A histidine on one of the target's helices sits amid a mixed patch of surface, with two valines just before it along the helix and glutamates on either side of that stretch. The target is a toxin from Gammaproteobacteria, possibly just one domain of it, and the binder is a 122-residue nanobody. All the structures and binding effects here come from computation, with nothing measured.

Target sequence: MASYKLSALAEEDLRHISARTIADWGMHQAEKYVVLLHEAMLRIAATPNMGKNRPELFKNAKSFPVQKHIVYYWPVDDGIEVARILHQRMDVDAVFE

Starting binder: QVQLQESGGGSVQAGGSLTLSCAASGYTKSIVRMGWFRQAPGKENEGVAAILLIGGITTYADSVKGRFTISRDNAKDTVYLRMNSLKPEDTAIYYCASTPNPRASLGNYDYWGQGTQVTVSS

The predicted pose of the binder on its target:
Amino acid sequence: MASYKLSALAEEDLRHISARTIADWGMHQAEKYVVLLHEAMLRIAATPNMGKNRPELFKNAKSFPVQKHIVYYWPVDDGIEVARILHQRMDVDAVFE
Amino acid sequence: QVQLQESGGGSVQAGGSLTLSCAASGYTKSIVRMGWFRQAPGKENEGVAAILLIGGITTYADSVKGRFTISRDNAKDTVYLRMNSLKPEDTAIYYCASTPNPRASLGNYDYWGQGTQVTVSS
Repeated sequence: MASYKLSALAEEDLRHISARTIADWGMHQAEKYVVLLHEAMLRIAATPNMGKNRPELFKNAKSFPVQKHIVYYWPVDDGIEVARILHQRMDVDAVFE
Repeated sequence: QVQLQESGGGSVQAGGSLTLSCAASGYTKSIVRMGWFRQAPGKENEGVAAILLIGGITTYADSVKGRFTISRDNAKDTVYLRMNSLKPEDTAIYYCASTPNPRASLGNYDYWGQGTQVTVSS
């Protein structure tokens, strides 16, 4: 079964997303959104090549948009490793420098 | 394929504190939610606290809100229940449970531990 593994920074990204969504929309909406991100990462893990190639960010980097965020990852044998989950308006060049 | 082992139970006087631990093993990559449930003598099993592991979103029963805190160790597949201000009504067998179902309610989990006794005396 394909799976995903979050980096420490991606885990922190999710905690921030959760906190921000709770503050703006409440606990129920935050739970729905985080579950949606989880399900999307499972889909990406099942078909890692569906993302856009981003070799300018890091070796073997790919990205895939999910709602207001972009999942940055690379393929591994049994799925993907998630480097970051960043808001779609964030300047990713500054993040990965 | 998931095994859960609780620890930290025991006896304490009212107003005291205990921390329960739950270690998960086996195919832990499938775990999406973990939670604590309890069953007092002659009562039905009730959910106490749960955590959605990704994002760290927590939920509590009204009867323990403000007194109990669920947390997890990011480096290990372990969750904790810190119980403060314990009351005799908190006396129960406490079970750790886990589920791969991201939409599970607080009461419908797939894997369960053996339980650990918590006794709170007056």

Numbering runs sequentially along each chain, so these are not Kabat or IMGT positions. In the starting model, the binder's CDR1 residue R33 forms a salt bridge with target E31. In CDR2, L52 and I54 lie against target V34, I54 also meets the histidine, H38, and the G55 backbone hydrogen-bonds to target S18. Binder I57 spreads across target S18, M27, A30, E31 and V34. In CDR3, P102 rests on target V35 and R103 pairs with target E39.

Changes always refer to the binder. Each step is made on, and compared with, the best design so far, which I call the reference.

Step 1 is V32A. Predicted outcome: a loss of affinity. This CDR1 valine only grazes target H38, and the shorter alanine keeps no steady contact at all. Even that light touch may be useful, or the valine may help support its loop. The starting design remains the reference.

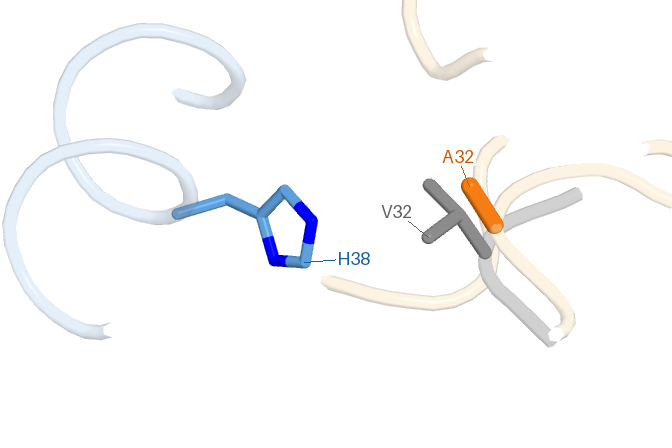
V32A near target H38, with the old side chain in gray, the new one in orange and target residues in blue. Here and below, any dashes link polar atoms that lie close in one sampled model; the text follows the consensus of the predictions, so the two can differ.

Step 2 tries Y27L/V32K/I54L/T58S. The computed verdict is an impaired binder. K32 now lies against target H38, L54 trades target V34 for L14 while keeping H38, and binder R103 picks up target V35. Position 27 stays off the target and 58 still just brushes target M27. The added contacts do not explain the decline, and no single change can be blamed.

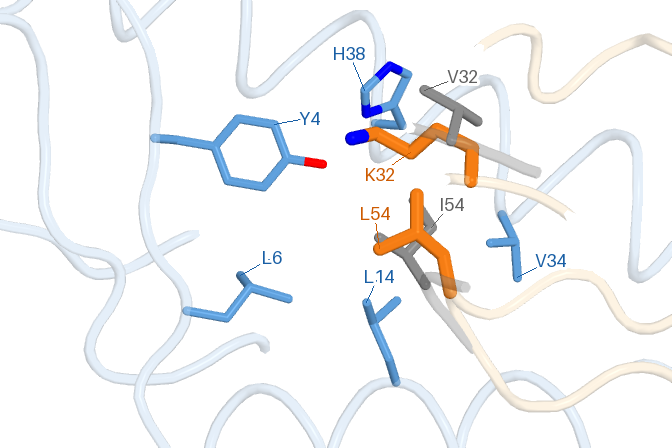
I54L and V32K with target L14, V34 and H38.

After step 3, K29Q/V32H/R33N/R103Y, the binder is expected to show a large loss in affinity. It has no reliable placement on the target, so only the old contacts can be read. K29 and V32 lightly touched target S3 and H38, while the arginines paired with target E31 and E39. Removing both positive charges opposite those acids is a plausible cause.

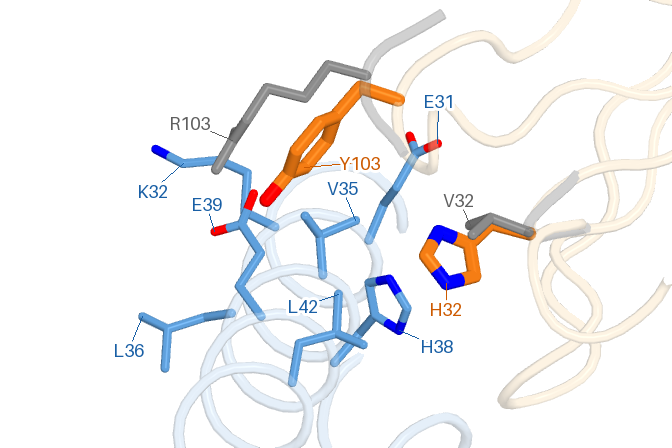
R103Y and V32H overlaid on the reference, near target V35, H38 and E39.

The step 4 variant, Y27T/R33T/I54G/G55A, is predicted to engage the target far less strongly than the reference, and its binding mode is unresolved. Threonine cannot form the salt bridge to target E31, glycine has no side chain to cover V34 and H38, and alanine adds a methyl where the backbone meets target S18. Any of these could matter.

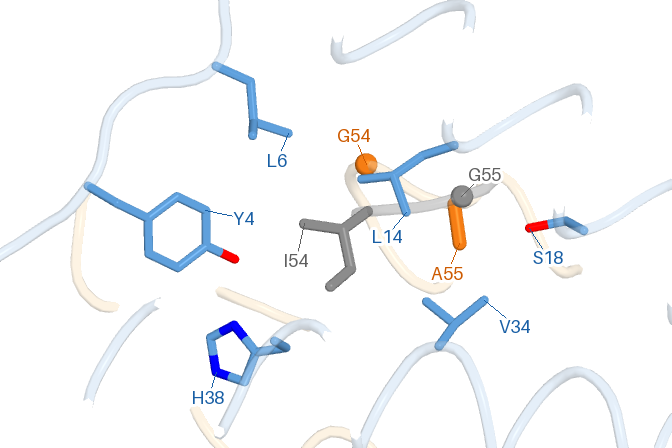
I54G and G55A overlaid on the reference, near target S18, V34 and H38.

Step 5 is R33D/G55M/T58V/R103Y. Predicted outcome: a large loss of affinity, with no dependable model of the complex. Aspartate would put a negative charge opposite target E31, where arginine supplied a positive one, and methionine would bring a long side chain to the close approach at target S18. Both look unfavorable, though they are not tested separately.

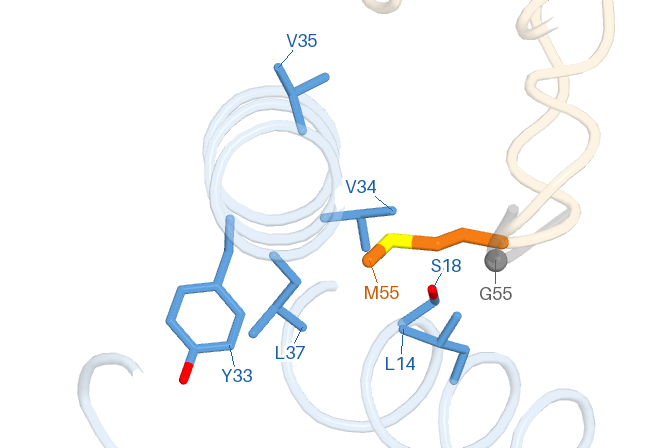
G55M overlaid on the reference, near target L14, S18 and V34.

Step 6 tries P102R alone. The computed verdict is a severely impaired binder, whose position on the target becomes uncertain. Proline laid a compact nonpolar ring on target V35 while restricting the CDR3 backbone. Arginine is long, flexible and charged, so it probably serves neither purpose, even with the acidic target E39 nearby.

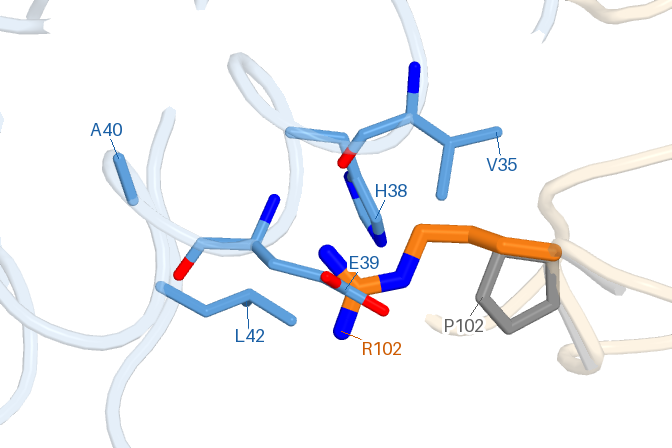
P102R overlaid on the reference, near target V35, H38 and E39.

After step 7, Y27F/L52F/T58F/R103I, expect a steep drop in affinity. No convincing complex emerges. L52 sat on target V34 and T58 skimmed M27, so aromatic rings at those positions may crowd the CDR2 contact. Isoleucine at 103 also gives up any polar interaction with target E39.

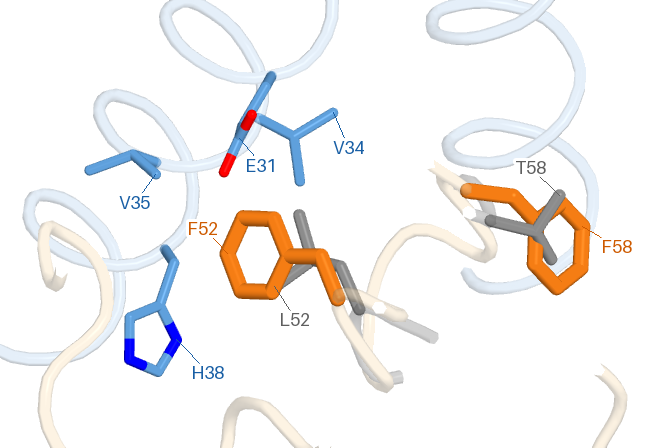
L52F and T58F with target E31, V34, V35 and H38.

The step 8 variant, Y27D/V32E/T58I/R103H, is modelled as binding much more weakly than the reference, again without a trustworthy orientation. It adds acids to CDR1 and replaces the partner of target E39 with a shorter, mostly neutral histidine. That shift in charge may suit this glutamate-bearing helix poorly.

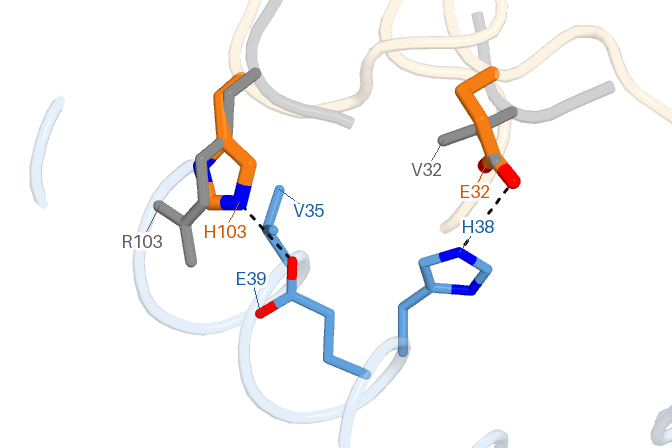
R103H and V32E with target V35, H38 and E39.

Step 9 is R103Y by itself. Predicted outcome: essentially unchanged affinity. The salt bridge to target E39 becomes a hydrogen bond, and the tyrosine lies against target V35, which seems a fair exchange. A positive charge is therefore dispensable here, and R103Y alone is unlikely to account for steps 3 and 5. The reference keeps its arginine.

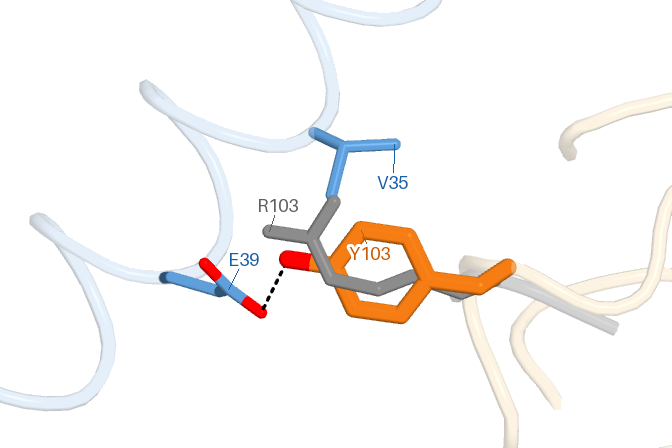
R103Y with target V35 and E39.

Step 10 tries G56D. The computed verdict is an improved binder. This CDR2 glycine had no steady contact, whereas aspartate lies against target R15 and forms a salt bridge with it. Binder L52 also gains contact with target E31, and framework R72 pairs with target E11. Complementary charges along this second helix probably explain the gain. G56D joins the reference.

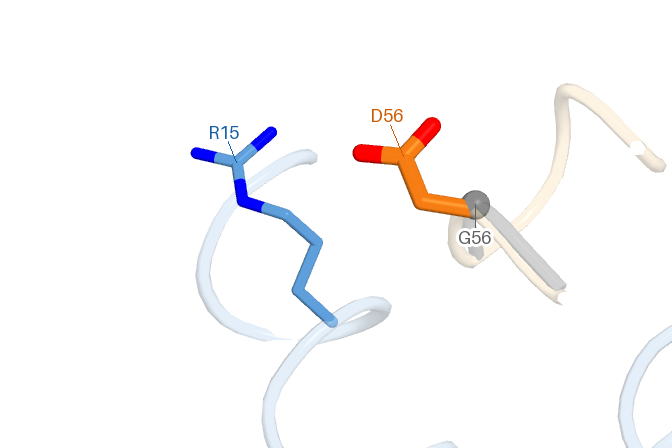
G56D with target R15.

After step 11, D56F/I57K/T59H/R103H, the binder is expected to fall far below the reference in affinity. Its docking is too uncertain to read new contacts. Phenylalanine cannot keep the salt bridge to target R15, and lysine puts a charge where I57 covered a largely nonpolar patch around target M27, A30 and V34. The positions facing target E31 and E39, 59 and 103, change too, so the cause stays open.

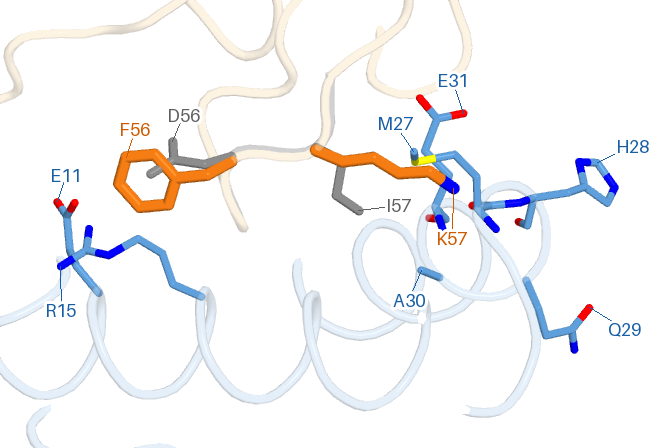
I57K and D56F overlaid on the reference, near target R15, M27, A30 and E31.

The step 12 variant, V32I/R33Y/I54L/I57V, is predicted to bind less strongly than the reference. I32 still only grazes target H38, and Y33 hydrogen-bonds to target E31 in place of the salt bridge. L54 keeps H38 but loses target L14 and V34, while the smaller V57 retains just A30 and E31. The salt bridges from binder D56 and R72 vanish as well, suggesting a generally looser fit around CDR2.

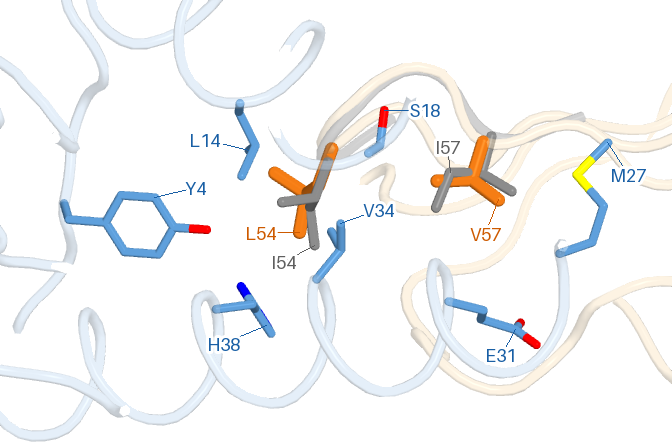
I57V and I54L with target L14, S18, M27, E31, V34 and H38.

Step 13 is V32A again, now alongside D56. Predicted outcome: a loss of affinity. As before, the light contact with target H38 disappears. Binder R103 gains target V35, but R72 loses its salt bridge to target E11, a hint that a small change in CDR1 can shift the whole binder. The reference keeps V32.

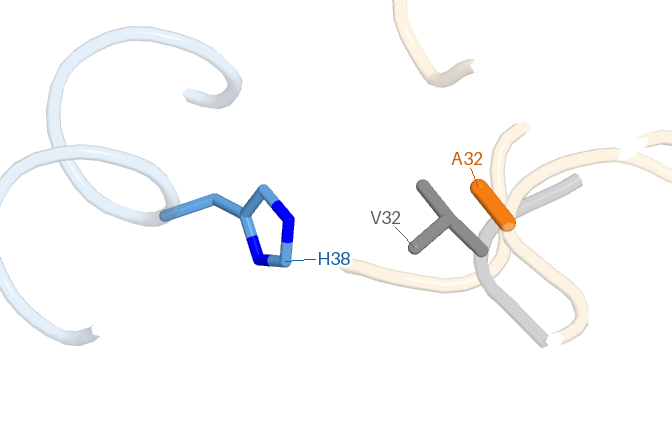
V32A with target H38.

Step 14 tries I54P. The computed verdict is an improved binder. Isoleucine reached target L14, V34 and H38, yet proline keeps only H38, and binder L52 loses target E31. The contacts do not explain this gain. One possibility is that proline holds the CDR2 turn in a shape that suits the site. I54P is carried forward.

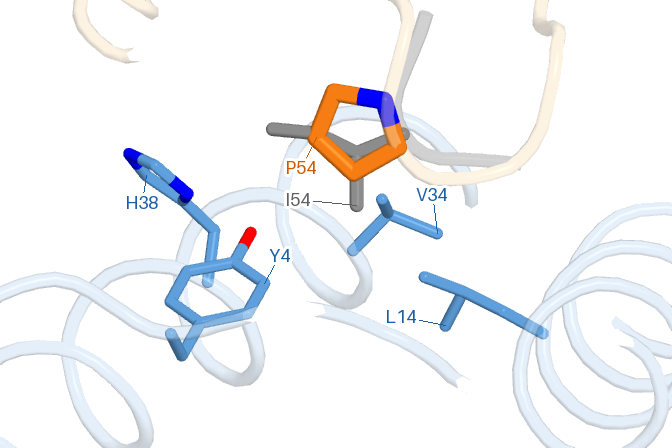
I54P with target L14, V34 and H38.

After step 15, Y27N/V32F/D56Q/P102V, expect affinity far below that of the reference. Q56 still lies on target R15 but cannot form the salt bridge. V102 keeps target V35 and loses H38, while the bulky F32 now covers both, and N27 gives up a faint touch on target M1. An unfavorable approach between binder R72 and target R15 disappears, evidently without compensating. The lost charge pair and CDR3 proline are both suspects.

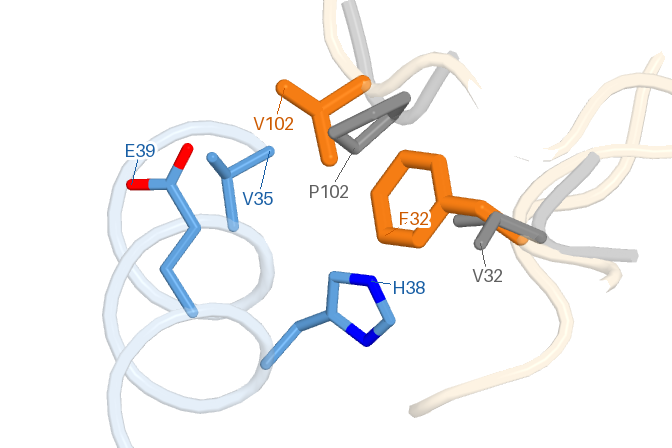
P102V and V32F with target V35, H38 and E39.

The step 16 variant, Y27Q/K29L/V32A/D56G, is predicted to engage the target more strongly than the reference. In CDR1, K29 only brushed target S3, whereas L29 lies against S3 and K5 on the target's strand. Leucine may suit that spot because it offers nonpolar surface without a positive charge beside K5. Q27 makes no steady contact, and A32 only grazes target H38. Returning to G56 gives up the salt bridge to target R15, but the like-charge approach of binder R72 to R15 goes too.

L29 is a tempting explanation, though nothing isolates it. The set succeeds in the model despite including V32A, which hurt twice alone, and undoing G56D, which helped. All four changes enter the reference.

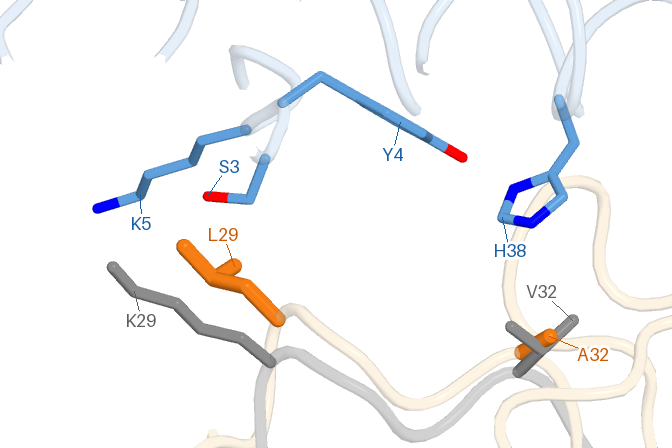
K29L and V32A with target S3, Y4, K5 and H38.

Step 17 is A32T/I57S/T58L/P102Q. Predicted outcome: a large loss of affinity, with no credible bound arrangement. Serine removes most of the nonpolar bulk that I57 spread between the target's helices, and glutamine replaces the ring lying on target V35 and H38. Those seem likelier causes than the changes at 32 and 58, whose contacts were marginal.

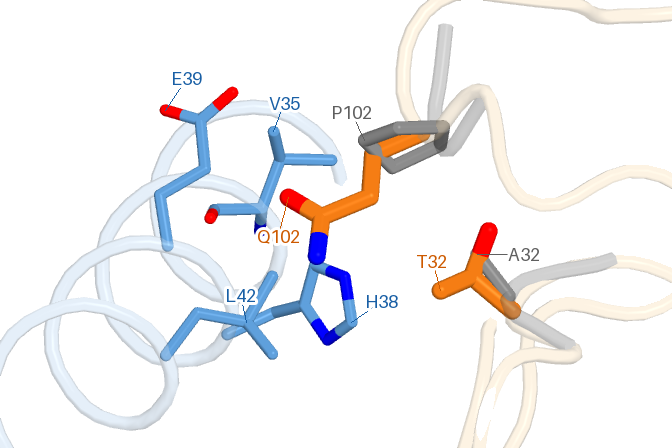
P102Q and A32T overlaid on the reference, near target V35, H38 and E39.

Step 18 tries G55N. The computed verdict is a severely impaired binder that no longer settles into a clear position. The glycine's hydrogen bond to target S18 came from its backbone, which asparagine could in principle also supply. The trouble is more likely a lack of room for a side chain, or a turn geometry that needs glycine.

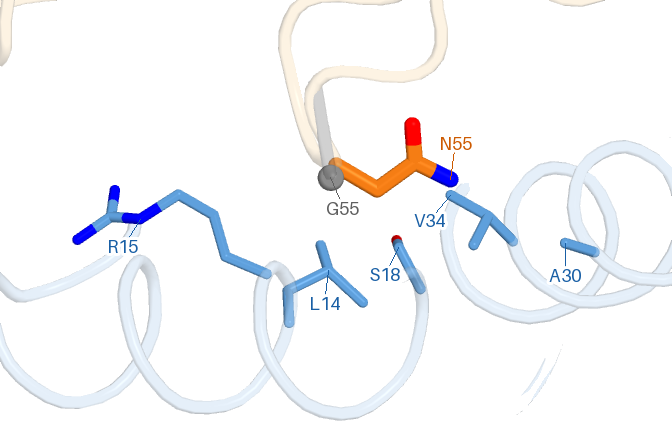
G55N overlaid on the reference, near target L14, R15, S18 and V34.

After step 19, G55A, the binder is expected to show a large loss in affinity, and its placement is again uncertain. Even a single methyl is too much where the backbone approached target S18. That fits either explanation from step 18, and suggests G55A and G55M could have contributed to steps 4 and 5.

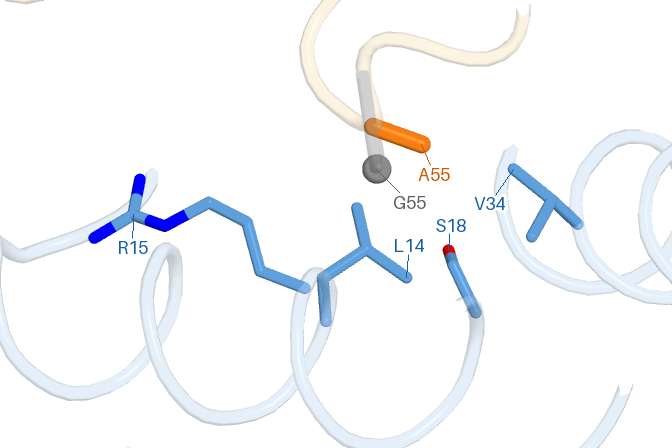
G55A with target L14, R15, S18 and V34.

The best design overall is the one from step 16, which differs from the start by Y27Q/K29L/V32A/I54P. It is predicted to bind far better than the starting nanobody, and its interface is modelled with confidence.

Final binder: QVQLQESGGGSVQAGGSLTLSCAASGQTLSIARMGWFRQAPGKENEGVAAILLPGGITTYADSVKGRFTISRDNAKDTVYLRMNSLKPEDTAIYYCASTPNPRASLGNYDYWGQGTQVTVSS

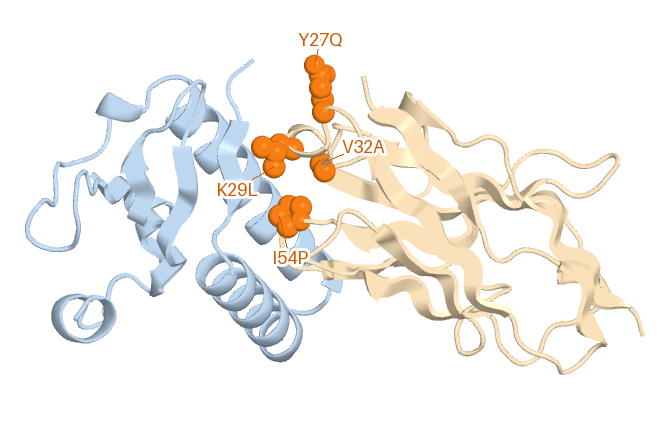
The whole final complex, with the target in pale blue, the binder in pale orange and side chains that differ from the start as orange spheres.

For this target, the predictions favor compact nonpolar side chains along the helix carrying V34, V35 and H38: binder L52 on V34, P54 on H38, and P102 on V35 and H38, with I57 spanning from target S18 to V34. Glycine at binder position 55, hydrogen-bonded to target S18, has some of the clearest support, as do both prolines, since single changes test those positions. L52 and I57 are only changed in groups, so their importance is less certain.

Around that core, the models favor partners for the target's glutamates: binder R33 for E31, framework R72 for E11, and either arginine or tyrosine at 103 for E39. Leucine at 29 appears to extend the interface onto the target's strand. Positions 32 and 56 depend on context, since valine and aspartate each win in single comparisons, yet the best design has alanine and glycine.

The predictions argue most directly against a side chain at 55 and arginine at 102. More tentatively, they disfavor shrinking I57 or making it polar, crowding 52 with an aromatic ring, and removing or reversing the charge that faces target E31.